The starting design is a nanobody set against a GyrI-like small molecule binding domain-containing protein from Bacillota, possibly a single domain of it.

Target: MPSDWEEKKIPASTWAVFESVGAMPDAIPKTWDRIFSEWFPSTGYEHADGPELEVYSTKGDTSSEDYRCEVWIPIVKK

Starting nanobody: QVKLQQSGGGLVQPGGSLRLSCAASESTGNIIGIGWYRQAPGNQRELVATIISGWVYIYADSVKGRFTISRDNAKNTVYLQMNNLEPGDTAVYYCNLEEQISVDDTEDYWGQGTQVTVSS

Computed backbone of the complex, before any changes:
């Protein structure tokens, strides 16, 4: 029975982590665009209340096309 | 039918590290997500970390910064690197693969579970 399927709990505090690749400053806005125009619309998750985080590497050249950083977004399942 | 072979786990002191592995017996259909849930006594299975759509990494707040999920697509294997383990991480850890069967239908596959115990 579909209603008897094993339950999976998403904790109240859950993070989606998206990798941004590319030279600053352009890489971050492109990543944000992809998150909200592609990822959120195609999934059952929503942005939860709370701050977003941008996590930058202290190593690496921010002008490099290989520079990597992360966008952390709090999420909840609809 | 996909089978998930789990390995790793065990007893470790607080601050220690473990690495869990989960190998899928075959690749079938469209994988929505693959990752790890855990269940402590008296609780439901809850998300630890999962990879969704192949590029998005989902972490419970309680493990962010300490656990890292990764995948080796050539081996159909997902890994959970667990660092700086705490007694609160004690649970049975289950590998989960969610597959899209049809537009409106999905299927979950589960490993048998492995005990992780963090004890001083």
């Amino acid at each position: 029975m579909p209603s008897d399927w094993e339950e999976k709990k998403i904790p109240a505090s859950t993070w989606a982590v998206f990798e941004s690749v590319g030279a600053m400053p352009d890489a971050i806005p492109k990543t944000w665009d992809r998150i909200f125009s592609e990822w959120f619309p195609s999934t059952g998750y929503e942005h939860a209340d709370g701050p977003e985080l941008e996590v930058y590497s202290t190593k690496g050249d921010t002008s490099s096309e290989d520079y990597r950083c992360e966008v952390w977004i709090p999420i909840v399942k609809k | 039918q996909v089978k998930l072979q789990q390995s790793g786990g065990g007893l470790v002191q607080p601050g220690g590290s473990l690495r869990l592995s989960c190998a899928a017996s075959e690749s079938t259909g469209n994988i929505i997500g693959i990752g790890w849930y855990r269940q402590a006594p008296g609780n439901q299975r809850e998300l630890v970390a999962t990879i969704i759509s192949g590029w998005v990494y989902i972490y419970a707040d309680s493990v962010k910064g300490r656990f890292t999920i990764s995948r080796d697509n050539a081996k159909n294997t997902v890994y959970l690197q667990m660092n700086n383990l705490e007694p609160g991480d004690t649970a049975v850890y289950y590998c989960n693969l969610e597959e899209q069967i049809s537009v409106d239908d999905t299927e979950d596959y589960w490993g048998q579970g492995t005990q992780v115990t963090v004890s001083s």

Numbering runs sequentially along each chain, without an antibody scheme. The nanobody's CDR2 loop and neighboring residues form backbone hydrogen bonds with target S13, W15 and V17, while its side chains reach target F18, R34, W39 and I75. Framework and CDR3 residues surround target K8. All structures and binding effects here are computed rather than measured, and may be mistaken.

## Design 1

Problem: What does V56->F/Y57->R do to the starting nanobody?

Solution: It ranks worse. Originally, V56 rests on target F18 and W39, and Y57 pairs its backbone with target V17. The variant cannot be placed reliably, so contacts offer no explanation.

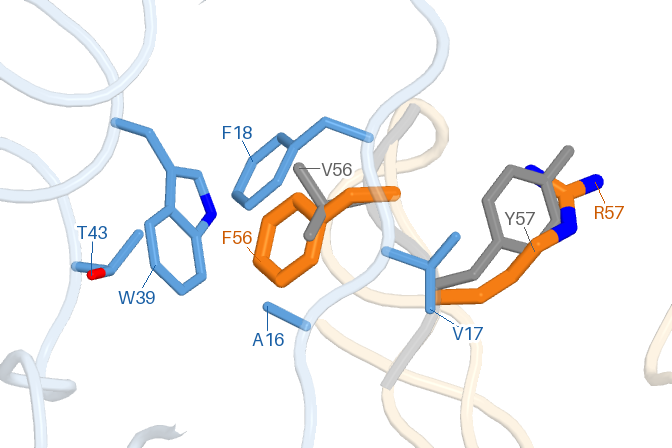
V56->F/Y57->R near target V17, F18 and W39, with old side chains gray, new ones orange and target residues blue. Here and below, any dashes link polar atoms that lie close in one sampled model; the text follows the consensus of the predictions, so the two can differ.

## Design 2

Problem: How does the starting nanobody respond to Y57->K/Y59->L?

Solution: The modelled interaction gets much stronger, making this the current lead. Both positions keep their backbone hydrogen bonds, and side chain 59 shifts from target V17 to W72. Leucine may suit that aromatic surface, though either substitution could supply the gain.

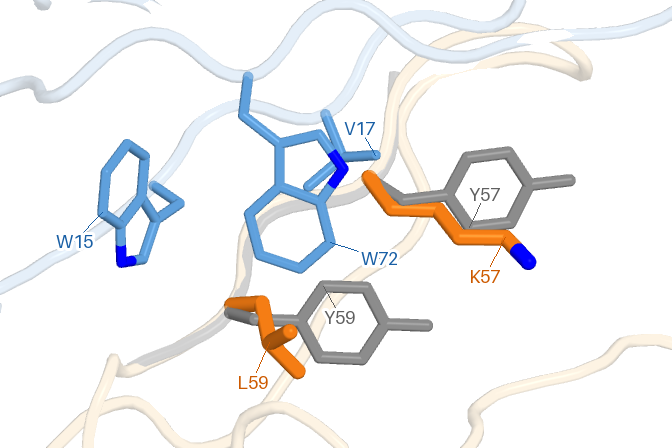
Y57->K/Y59->L beside target W15, V17 and W72.

## Design 3

Problem: What follows from N96->S/D108->N in CDR3?

Solution: The pair is computed to be unfavorable. The hydrogen bond from N96 and the salt bridge from D108, both to target K8, disappear. Shortening one partner and neutralizing the other probably leaves the positive lysine less well held.

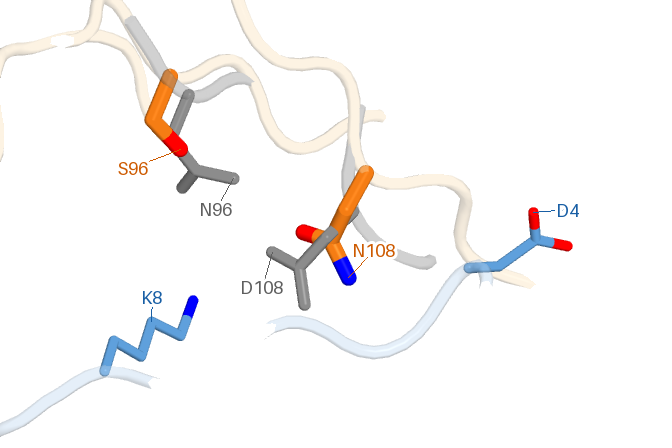
N96->S/D108->N near target D4 and K8.

## Design 4

Problem: Does the isomer swap I58->L matter?

Solution: It is expected to enhance affinity and is carried forward. Leucine keeps isoleucine's contacts with target A16, W39 and I75 and adds Y45. Branching farther from the backbone may fit this hydrophobic patch more comfortably.

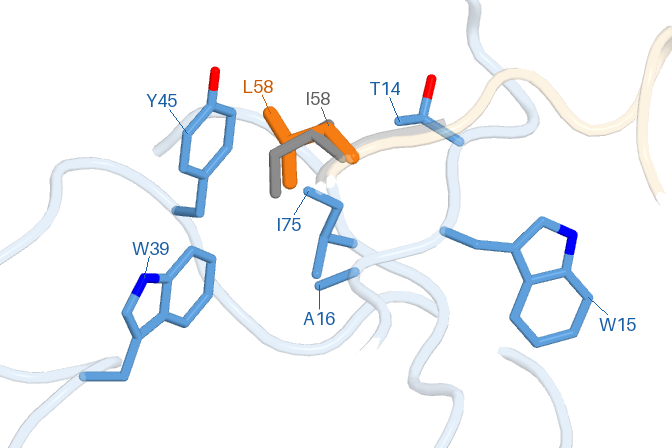
I58->L among target A16, W39, Y45 and I75.

## Design 5

Problem: How does L59->F/E98->N compare with the current lead?

Solution: It ranks worse. Phenylalanine leaves target W72 for V17, and neutral asparagine gives up the salt bridge from E98 to target K8. Either loss could be responsible.

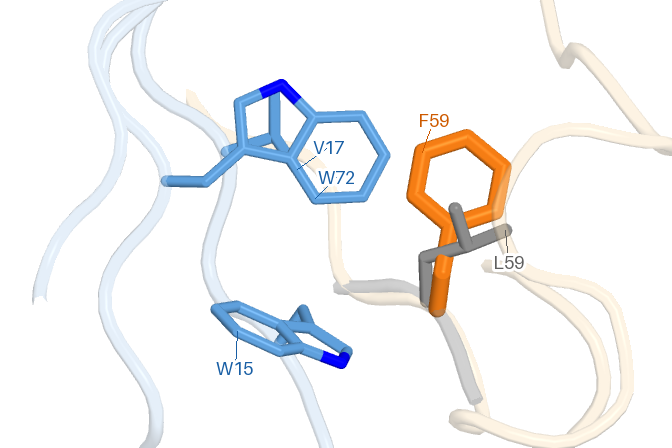
L59->F beside target W15, V17 and W72.

## Design 6

Problem: What happens with W55->I?

Solution: The modelled interaction gets weaker. Tryptophan lies against target F18, R34 and I35, with a backbone hydrogen bond to E19, whereas isoleucine only grazes target V17. The broad ring seems necessary to span strand and helix, and a contact gained between binder E46 and target K9 does not compensate.

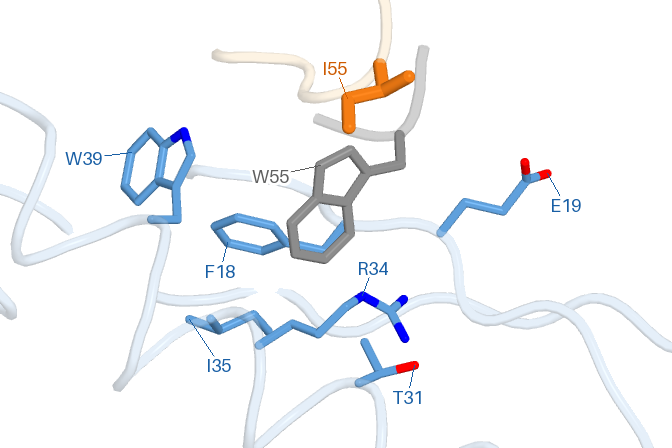
W55->I near target F18, E19, R34 and I35.

## Design 7

Problem: What is the effect of L59->S/N96->D?

Solution: It is expected to reduce affinity sharply. Serine keeps the backbone bond to target W15 but loses the packing on W72. Aspartate gains a salt bridge to target K8, and binder I52 settles against target W39. The lost hydrophobic contact may outweigh both, although neither substitution is tested alone.

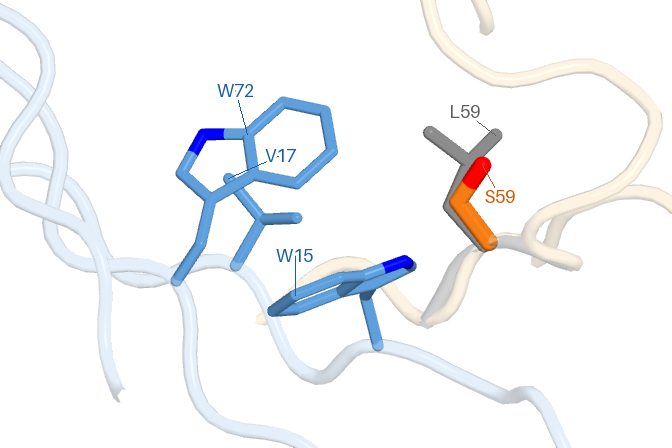
L59->S beside target W15, V17 and W72.

## Design 8

Problem: Does N96->G change anything?

Solution: This design ranks worse. Asparagine only brushes target K8 in the current lead, and glycine makes no lasting contact. So small a loss explains little; glycine's flexibility might also loosen the base of CDR3.

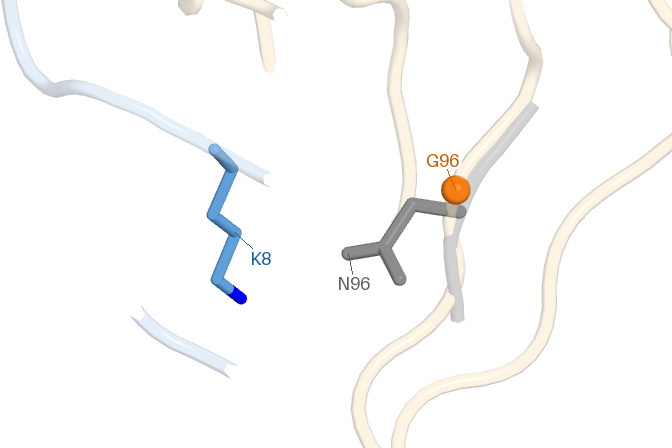
N96->G near target K8.

## Design 9

Problem: How does L58->G/L59->F fare?

Solution: It is computed to be strongly unfavorable. The two leucines cover target A16, W39, Y45, I75 and W72, but their replacement yields no dependable binding geometry. Glycine may destabilize the paired backbone, though no contacts are available to show this.

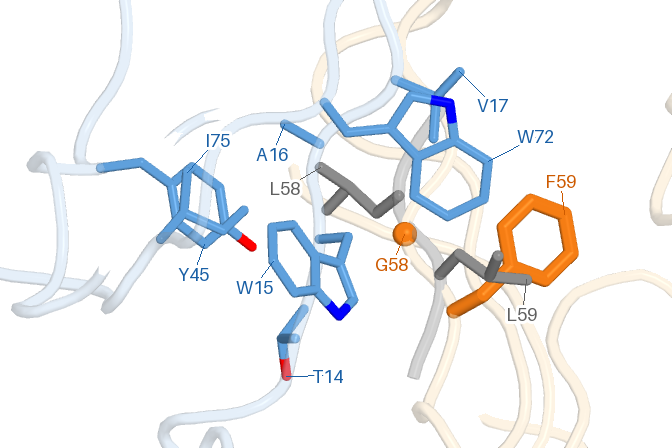
L58->G/L59->F near target A16, Y45, W72 and I75.

## Design 10

Problem: Where does G54->M/L59->R stand?

Solution: It ranks worse. Methionine, like glycine, hardly reaches target E19, and arginine preserves leucine's backbone bond to target W15 and packing on W72. The contacts do not explain the decline.

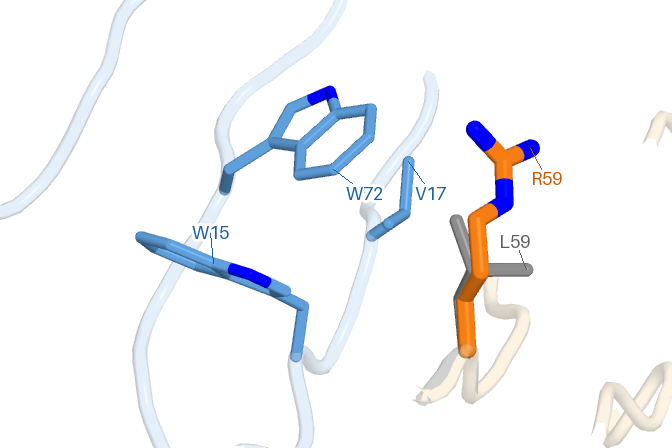
L59->R beside target W15, V17 and W72.

## Design 11

Problem: What comes of V56->M/L58->I?

Solution: The modelled interaction gets much weaker. Methionine adds target A16 to valine's contacts, and binder K57 gains packing on target V17, but position 58 loses target A16 and W39. Design 4 already favors leucine over isoleucine, so that reversal probably contributes; methionine's share is unknown.

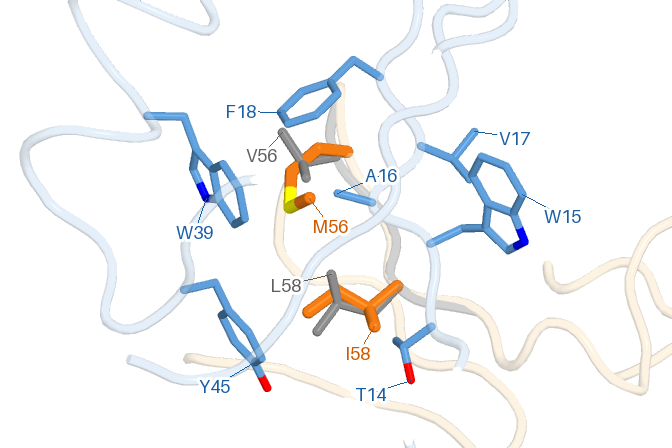
V56->M/L58->I among target A16, F18, W39 and Y45.

## Design 12

Problem: What does I52->L/G54->L do in CDR2?

Solution: It ranks better and becomes the current lead. Before and after, positions 52 and 54 scarcely meet target W39 and E19, respectively. Elsewhere, target W39 trades contact with binder L58 for W55, and binder K57 packs against target V17. The benefit may be indirect, through loop shape, and cannot be assigned to one substitution.

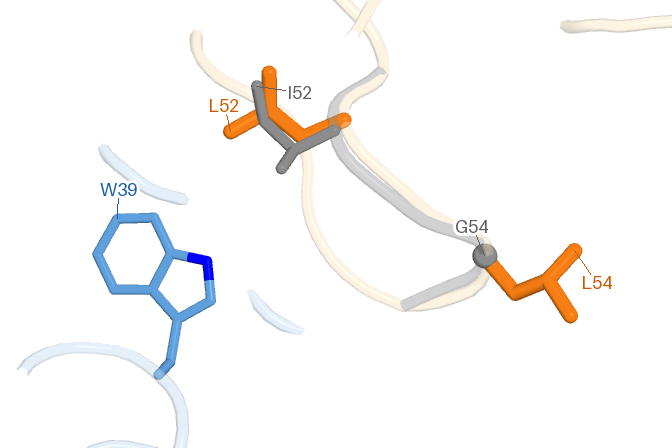
I52->L/G54->L near target W39.

## Design 13

Problem: How does the current lead respond to L52->D/N96->S?

Solution: The pair is expected to reduce affinity. Aspartate gains a hydrogen bond to target W39, which binder L58 also touches again. However, binder W55 loses target F18, R34 and its backbone bond to E19, while serine drops N96's hydrogen bond to target K8. These losses plausibly outweigh the gains.

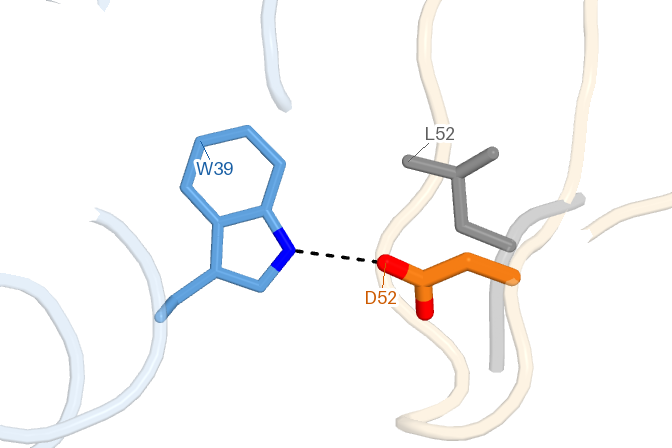
L52->D near target W39.

## Design 14

Problem: What difference does L58->A make?

Solution: The modelled interaction is about unchanged, and the current lead stays. Leucine's packing on target A16, Y45 and I75 gives way to faint contact with T14 and W15. The contacts do not account for this tolerance, which suggests that filling the patch is optional in this lead.

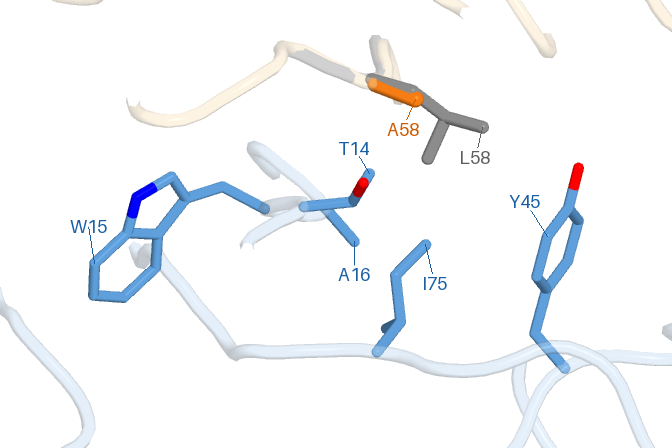
L58->A among target T14, W15, A16, Y45 and I75.

## Design 15

Problem: What results from L58->N/E98->D?

Solution: The design ranks far worse, with no trustworthy placement on the target. L58 normally faces a hydrophobic patch, and E98 forms a salt bridge with target K8. Asparagine's polarity or aspartate's shorter reach could be the cause, but both are conjecture.

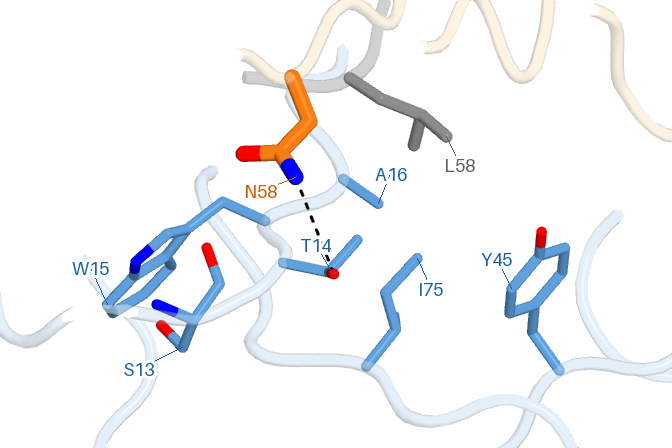
L58->N near target A16, Y45 and I75.

## Design 16

Problem: How does L58->R/D108->L turn out?

Solution: It is computed to be highly unfavorable. Arginine exchanges target A16 for T14, keeps Y45 and I75, and hydrogen-bonds to Y45. Leucine at 108 removes a like-charge approach to target E7, but also the salt bridge to K8. Binder Y37 loses target K8, and binder R45 and L47 lose their backbone bonds to target K9, suggesting that this end of the interface loosens.

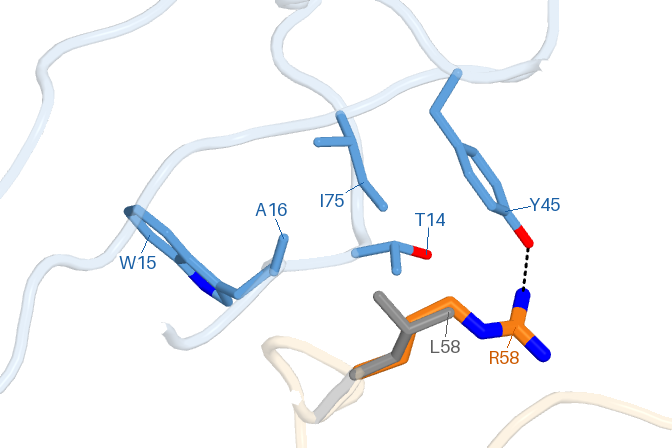
L58->R among target T14, A16, Y45 and I75.

## Design 17

Problem: What happens when L58->I/L59->Y restores two starting residues?

Solution: The modelled interaction gets weaker. Position 58 loses target A16, position 59 moves from target W72 to V17, and binder K57 stops packing on target V17. Binder L47 gains target P11, apparently too little to compensate. This agrees with designs 2 and 4.

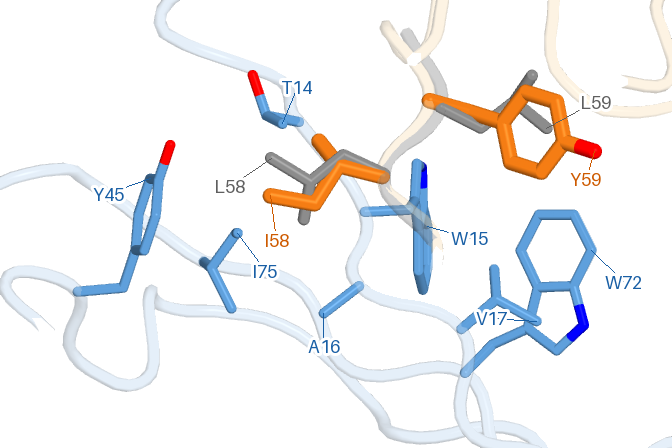
L58->I/L59->Y near target A16, V17, Y45, W72 and I75.

## The resulting nanobody

Design 12 is the best overall. It carries I52->L/G54->L/Y57->K/I58->L/Y59->L, ranks far better than the start and has a confidently predicted interface.

Final nanobody: QVKLQQSGGGLVQPGGSLRLSCAASESTGNIIGIGWYRQAPGNQRELVATILSLWVKLLADSVKGRFTISRDNAKNTVYLQMNNLEPGDTAVYYCNLEEQISVDDTEDYWGQGTQVTVSS

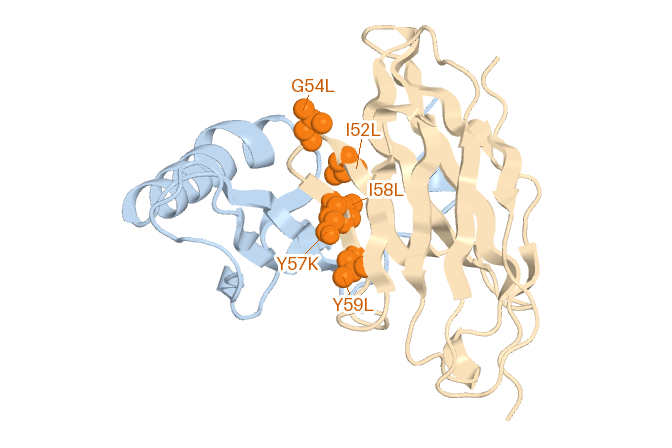
The final complex, with the target pale blue, the binder pale orange and side chains that differ from the start as orange spheres.

## What this target wants

The predictions favor a binder that pairs its backbone with target K9, S13, W15, V17 and E19 and lays hydrophobic side chains alongside. At binder position 55 they prefer tryptophan's broad ring, covering target F18, R34, I35 and W39, with V56 beside it. At 58, leucine outranks isoleucine, although alanine does about as well as leucine. At 59 they favor leucine against target W72, introduced together with K57. Leucines at 52 and 54 help as a pair despite little direct contact.

Around target K8, the predictions favor keeping polar N96 and acidic E98 and D108, with Y37 and W110 packed against the lysine.

Substitutions to avoid include isoleucine at 55 or 58 and glycine at 96. Glycine or polar residues at 58, alternatives to leucine at 59, and removal of the K8 salt bridges also accompany poorer predictions, though only in paired substitutions. A new hydrogen bond or salt bridge does not ensure a better predicted design when existing packing is lost.